# A minibinder against an Oscillospiraceae 4'-phosphopantetheinyl transferase superfamily protein

The starting design was a 65-residue minibinder that laid five strands across helices and loops of its target, a 4'-phosphopantetheinyl transferase superfamily protein from an Oscillospiraceae bacterium. All structures and binding outcomes described here were computed, not measured.

Target: MIKYIFDIKDLSEADYKHYLENMADLRRKKVSRLKLKADKYRTVSGEMLVKQHFGEDSIIEIGEKGKPFLVNKKGEFSVSHSGSYVLLSVSDEKTGADIECIRPLRESLIKKICTPEEAVYVEASDEFDKNIRLLLIWTFKEAYFKYLGTGIGNFKSVSYFDESIKREKKVTESFVYHIIYSI

Starting binder: LNPGFLIRRWEKGDKIFFHIYNPERNKSVDLVHWKGLWLVFTDEGKLRIFPRLSDALRFIQRYLS

Here is the predicted structure of the unmutated complex.
Amino acid sequence: MIKYIFDIKDLSEADYKHYLENMADLRRKKVSRLKLKADKYRTVSGEMLVKQHFGEDSIIEIGEKGKPFLVNKKGEFSVSHSGSYVLLSVSDEKTGADIECIRPLRESLIKKICTPEEAVYVEASDEFDKNIRLLLIWTFKEAYFKYLGTGIGNFKSVSYFDESIKREKKVTESFVYHIIYSI
Amino acid sequence: LNPGFLIRRWEKGDKIFFHIYNPERNKSVDLVHWKGLWLVFTDEGKLRIFPRLSDALRFIQRYLS
Repeated sequence: MIKYIFDIKDLSEADYKHYLENMADLRRKKVSRLKLKADKYRTVSGEMLVKQHFGEDSIIEIGEKGKPFLVNKKGEFSVSHSGSYVLLSVSDEKTGADIECIRPLRESLIKKICTPEEAVYVEASDEFDKNIRLLLIWTFKEAYFKYLGTGIGNFKSVSYFDESIKREKKVTESFVYHIIYSI
Repeated sequence: LNPGFLIRRWEKGDKIFFHIYNPERNKSVDLVHWKGLWLVFTDEGKLRIFPRLSDALRFIQRYLS
């Protein structure tokens, strides 16, 4: 498993134009419909990262469940972005990745996604760490369902404390991420 | 428990919480008494559940040491 983290503030306008012009037509149309420059830059940065790893001749398309895939190359990847950050995970087998900028999450999310034990875990901390614990659970579950490739499932059907689910996680000043690489 | 461990205790609703920290190793756990059970959350993100406090404390002593 290999990972890349990129800040879209480092994407030059020349690189933006290059990767946009060399995207598959359906993907480029999707980018053209995005209203915010930052959303365009996040999507095009994802294209750049994939091509930098797999080769500039890579063809990337959108699958039926919205997960991008390589048409002409072997390998699995997952892309996620939040704020200015783009995360790419690459694996020979399945992979799922999720990154979230640190921001307040609503308490109502706890009731929607947490198992009883996870809710206690979130509650067992102060307000700042409560938010970090919830982001850890959120990114874990998002990455898990991306790994499965089945679309959004019941978030309570998987436990953050399930040790059979192999993962990499990180907490920084700016973001939290999870990568799922084995079940 | 080792007298060098730092312990903070608070309550909320039907739960009693303990944060137990070993400054010598920079390791911690959260211990929670809830619904007659003792839940231990490690700083590595693991959960262990014990029916008896004595078993939870034995685990915590080994983990934090």

Binder residues Trp10, Phe17, Val32, Trp34, Phe41 and Leu47 covered a target patch formed mainly by Pro116, Val120, Tyr121, Ala124 and Phe161. The binder's Lys15, Asp30 and Arg48 made salt bridges with target Glu123, Arg133 and Glu163, respectively. Each round changed the best binder so far, called the template.

## The strands facing target Glu123 and Ala124

Round 1 put serine in place of Lys12 and lysine in place of His19, and predicted affinity decreased sharply. Lys12 had rested against target Glu123, near the like charge of target Lys130, while His19 had no stable contact. The variant could not be placed reliably, leaving the cause unclear.

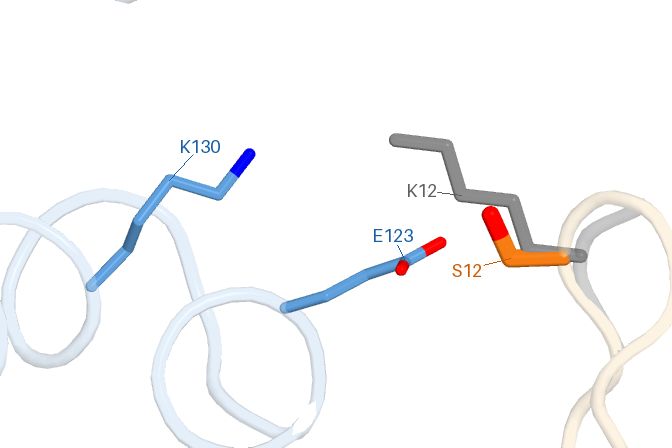
Serine (orange) in place of Lys12 (gray), overlaid on the template's pose beside target Glu123 and Lys130 (blue). Only one of the repeated predictions is pictured each time, with dashes for its possible hydrogen bonds; the text goes by what most predictions agree on, which may be fewer bonds.

With glycine in place of Phe17 and glutamate in place of Asp30, round 2 was predicted to bind much worse. Glycine lost the ring's contacts with target Glu123 and Ala124, and the longer acid only grazed target Arg133, losing the salt bridge. New hydrogen bonds from binder Lys12 to the target backbone apparently could not compensate.

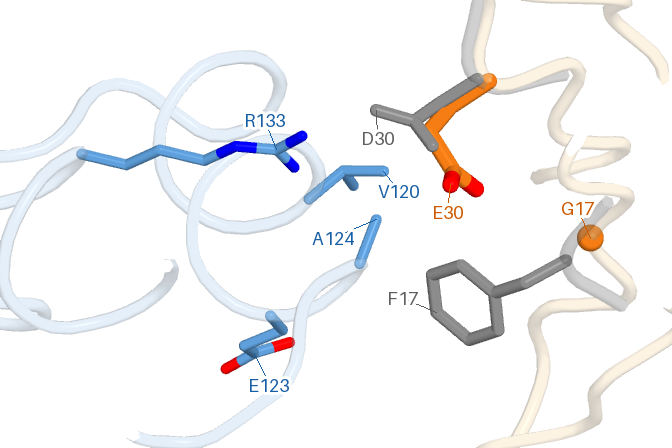
Glycine in place of Phe17 and glutamate in place of Asp30, with target Val120, Glu123, Ala124 and Arg133.

## The side facing target Glu117, Phe161 and Glu163

Round 3 introduced valine in place of Phe17 and tyrosine in place of both Leu47 and Arg48. Computed binding went down steeply. Leu47 had lain against target Glu117 and Phe161, and neutral tyrosine could not reproduce Arg48's salt bridge to target Glu163. Without a dependable pose, these effects could not be weighed against losing the Phe17 ring.

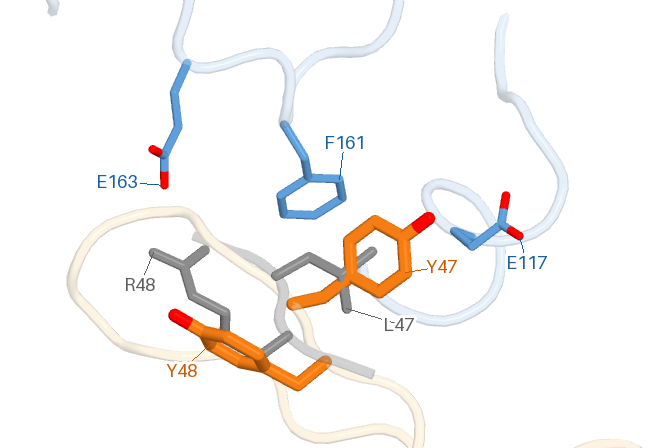
Tyrosines in place of Leu47 and Arg48, with target Glu117, Phe161 and Glu163.

In round 4, proline in place of Phe17, phenylalanine in place of Leu39 and arginine in place of Leu47 were predicted to destabilize the complex greatly. Phe39 pressed against target Glu117 and Arg47 formed a salt bridge with it, but binder Lys15 lost its own bridge. Proline contacted only target Ala124 and, lacking a backbone NH, may have disturbed its strand.

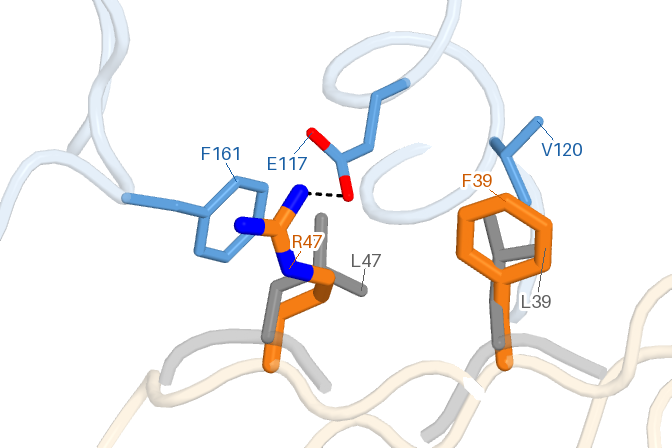
Phenylalanine in place of Leu39 and arginine in place of Leu47, with target Glu117, Val120 and Phe161.

Round 5 tried glutamate in place of Lys12, aspartate in place of Glu44 and arginine in place of Lys46; predicted affinity decreased markedly. Glu44 had made a backbone hydrogen bond to target Lys169, and Lys46 had leaned on target Glu163. Glu12 might have repelled target Glu123, but no reliable pose emerged to check this.

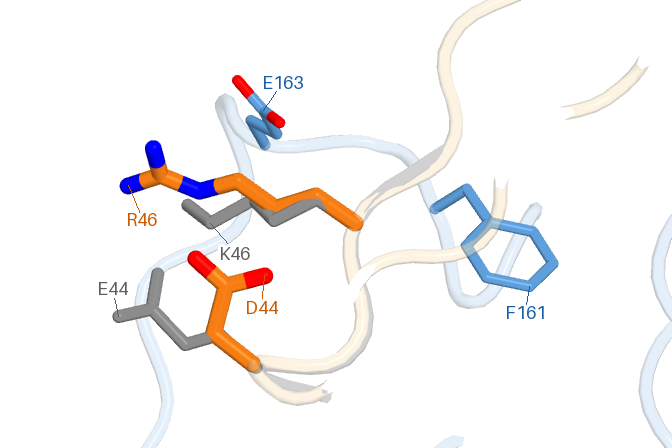
Aspartate in place of Glu44 and arginine in place of Lys46, with target Phe161 and Glu163.

## The first strand and the middle of the sheet

Round 6, with serine in place of Lys12 and phenylalanine in place of His33, was predicted to bind better and became the template. Serine hydrogen-bonded to target Glu123 and removed a positive charge near target Lys130. Phe33 made no lasting target contact, but could have acted through the binder's fold, so neither change earned sole credit.

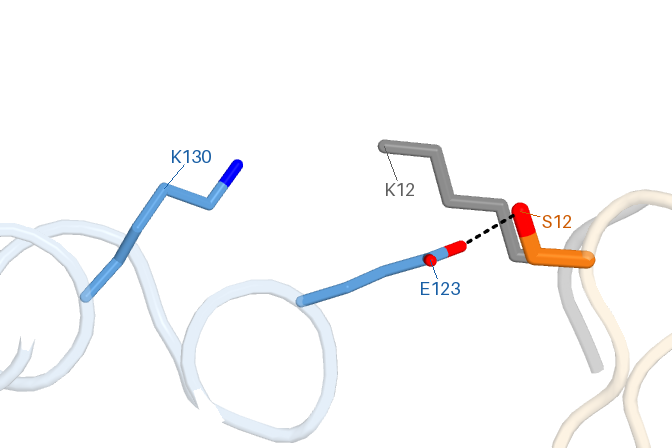
Serine in place of Lys12, with target Glu123 and Lys130.

Round 7 combined serine in place of Asp30, leucine in place of Phe41 and histidine in place of Arg48. Computed binding went far down, and the pose was uncertain. The changes removed the charged partners of target Arg133 and Glu163, along with a ring that had spanned target Val120, Tyr121 and Phe161. Any of these losses could have mattered.

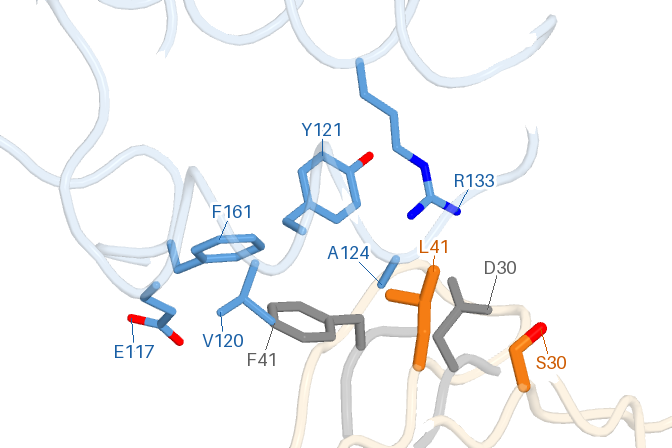
Serine in place of Asp30 and leucine in place of Phe41, with target Val120, Tyr121, Ala124, Arg133 and Phe161.

Arginine in place of Leu39 and aspartate in place of Glu44 greatly decreased predicted affinity in round 8. Leu39 had only brushed target Glu117, and Glu44's bond to target Lys169 involved the backbone. These contacts offered little explanation, and the variant had no trustworthy placement.

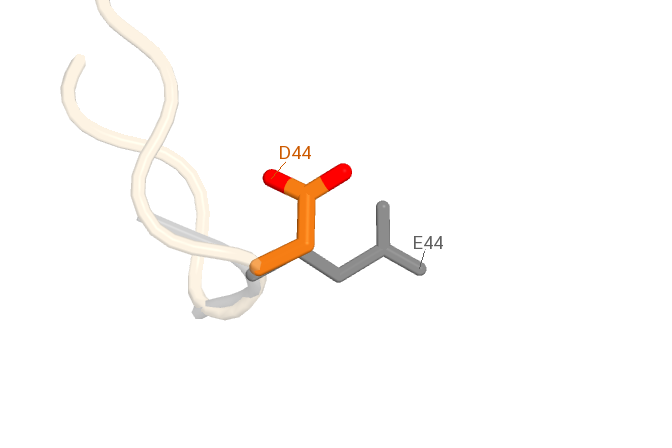
Aspartate in place of Glu44, with no target residue near enough to show.

Round 9 put lysine in place of Ser12, glutamate in place of Leu37 and lysine in place of Arg52. Computed binding went up, and all three changes were carried forward. Lys12 again lay against target Glu123 near Lys130, suggesting that serine's hydrogen bond was dispensable. Binder positions 37 and 52 had no persistent target contact, so the gain went unexplained.

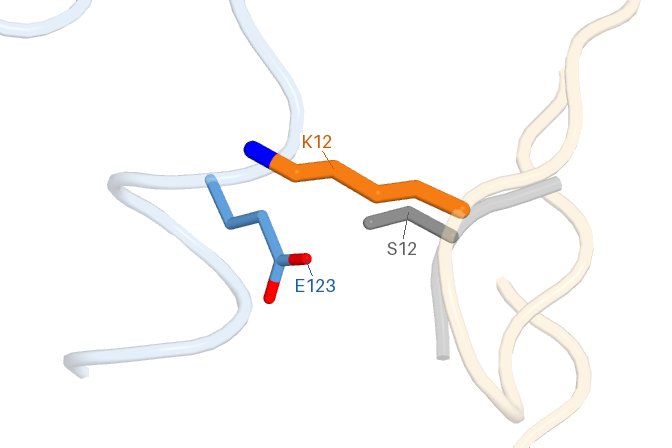
Lysine in place of Ser12, with target Glu123.

## The hydrophobic center and its borders

In round 10, isoleucine in place of Phe41 and aspartate in place of Gly45 were predicted to destabilize the complex severely. Where glycine had made only glancing contact, Asp45 hydrogen-bonded to target Tyr121 and Tyr160 and formed a salt bridge with target Lys169. However, Ile41 no longer reached target Val120 or Phe161, and binder Glu44 lost its backbone hydrogen bond. The losses plausibly outweighed the polar gains.

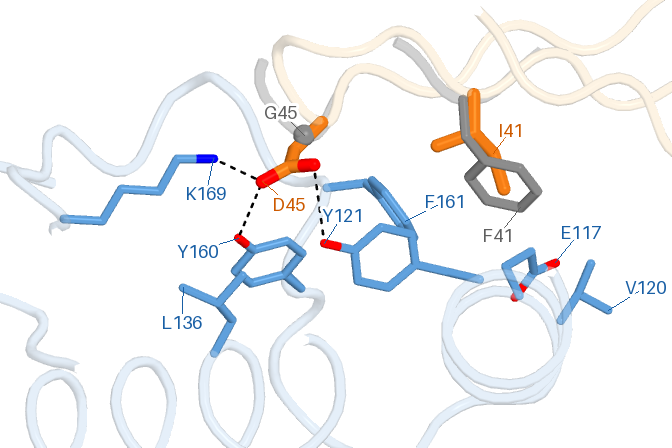
Isoleucine in place of Phe41 and aspartate in place of Gly45, with target Val120, Tyr121, Tyr160, Phe161 and Lys169.

Round 11, with leucine in place of both Lys15 and Phe41, was predicted to bind far worse. No convincing pose remained. Leucine could not supply Lys15's salt bridge to target Glu123, and probably fitted less well than a ring against target Tyr121 and Phe161.

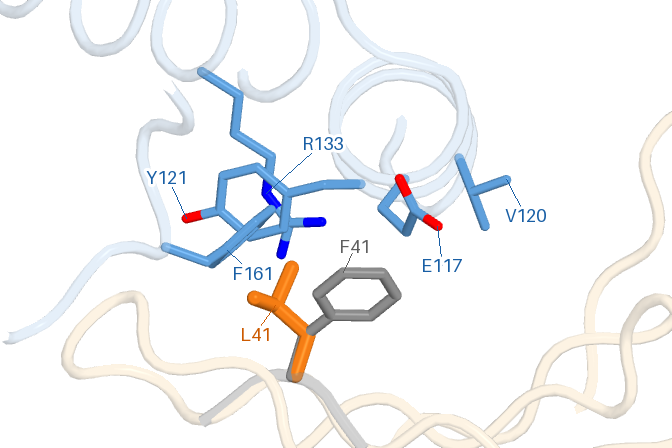
Leucine in place of Phe41, overlaid on the template's pose with target Val120, Tyr121 and Phe161.

Round 12 used phenylalanine in place of Val32 and arginine in place of Leu47, and computed binding went down sharply. The binder's position was unresolved. A ring may have crowded target Val120, where valine had fitted, while arginine may have suited target Phe161 less well than nonpolar leucine.

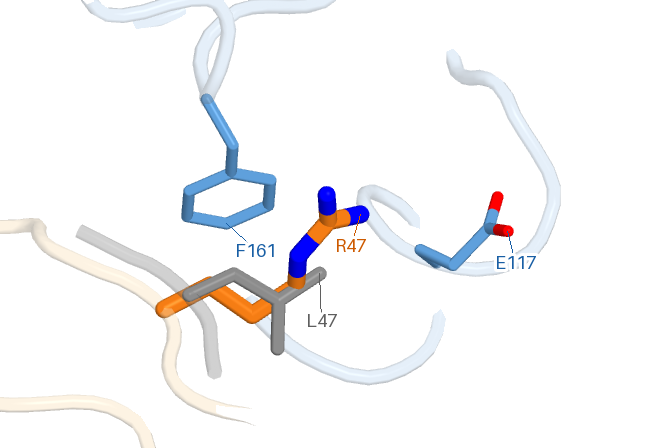
Arginine in place of Leu47, with target Glu117 and Phe161.

Round 13 again put leucine in place of Lys15 and Phe41, adding glutamate in place of Lys46. Predicted affinity decreased steeply, with no credible pose. Glu46 might have repelled target Glu163, which lysine had contacted, but the two leucines alone had already caused a large decline.

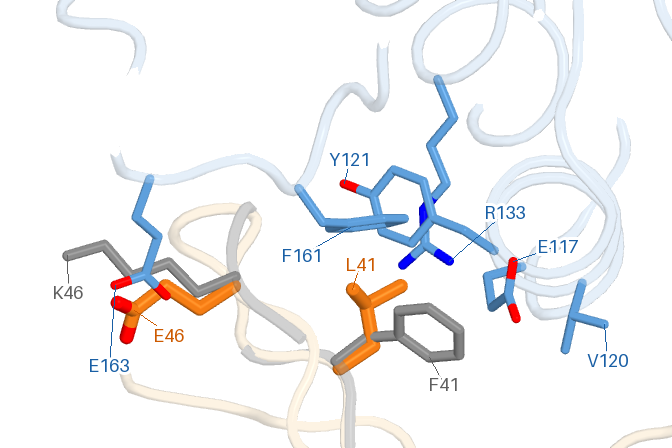
Leucine in place of Phe41 and glutamate in place of Lys46, overlaid on the template's pose with target Tyr121, Phe161 and Glu163.

## The second strand

With valine in place of Phe17 and histidine in place of Lys46, round 14 was predicted to bind much worse. His46 still lay against target Glu163, but Val17 no longer reached target Glu123. Binder Trp10 and Asp30 lost their packing against target Ala124, and binder Lys15 lost its salt bridge, suggesting that the ring had supported neighboring contacts.

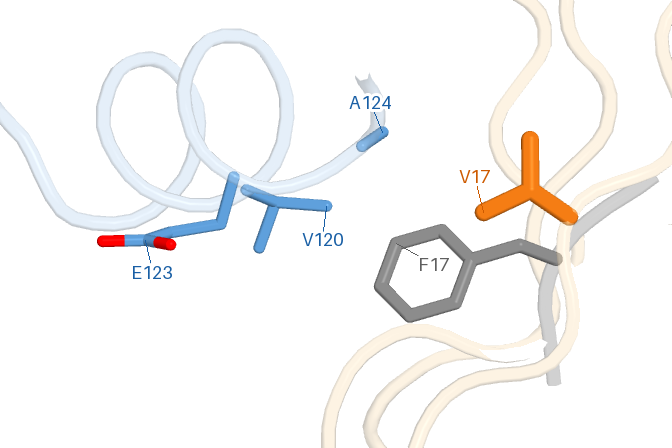
Valine in place of Phe17, with target Val120, Glu123 and Ala124.

In round 15, lysine in place of His19 and arginine in place of Lys52 were predicted to stabilize the complex, and both were kept. Neither position had consistently touched the target, and Lys19 now approached the like charge of target Arg133, so contacts did not explain the gain. Lys19 had fared badly alongside Ser12 in round 1, suggesting that sequence context mattered.

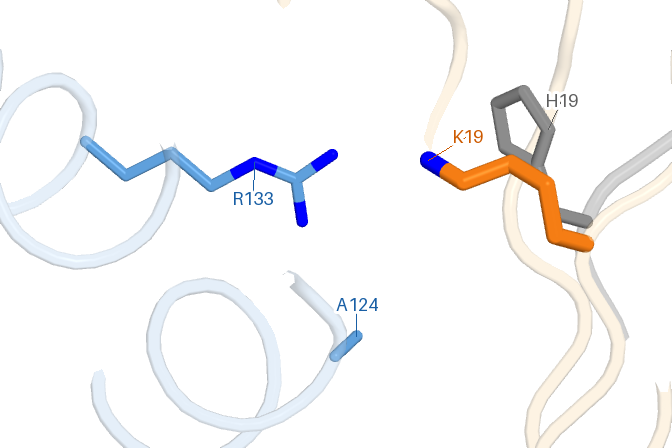
Lysine in place of His19, with target Ala124 and Arg133.

## The interface as a whole

Round 15 gave the best design, which had a confidently modelled interface and was predicted to bind far better than the start. Its net changes were lysine in place of His19, phenylalanine in place of His33 and glutamate in place of Leu37.

Final binder: LNPGFLIRRWEKGDKIFFKIYNPERNKSVDLVFWKGEWLVFTDEGKLRIFPRLSDALRFIQRYLS

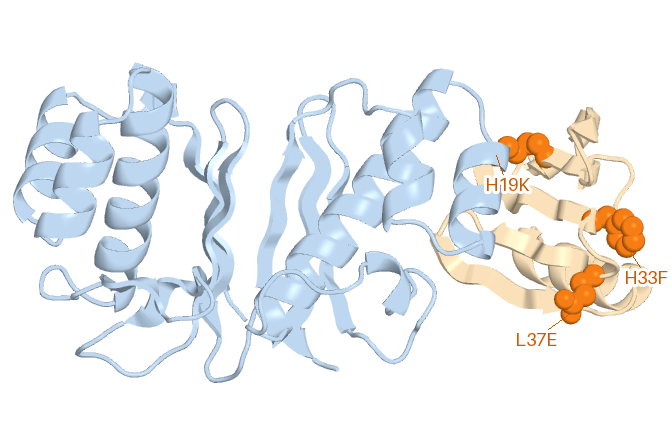
The final complex, with the target pale blue, the binder pale orange and side chains differing from the start as orange spheres.

The predictions favored preserving the binder's nonpolar center: aromatic Phe17 against target Glu123 and Ala124, aromatic Phe41 against target Val120, Tyr121 and Phe161, and aliphatic side chains at binder positions 32 and 47. The binder's Trp10 and Trp34 added packing but were never varied. Favored designs also kept positive charges at positions 15 and 48 and aspartate at 30, opposite target Glu123, Glu163 and Arg133.

Because changes always came in groups, individual requirements remained inferences. The predictions argued against shrinking either central phenylalanine, adding bulk at 32 or charge at 47, or trading existing packing and salt bridges for new polar contacts. They favored leaving that center intact and varying peripheral positions, where results depended on the combination.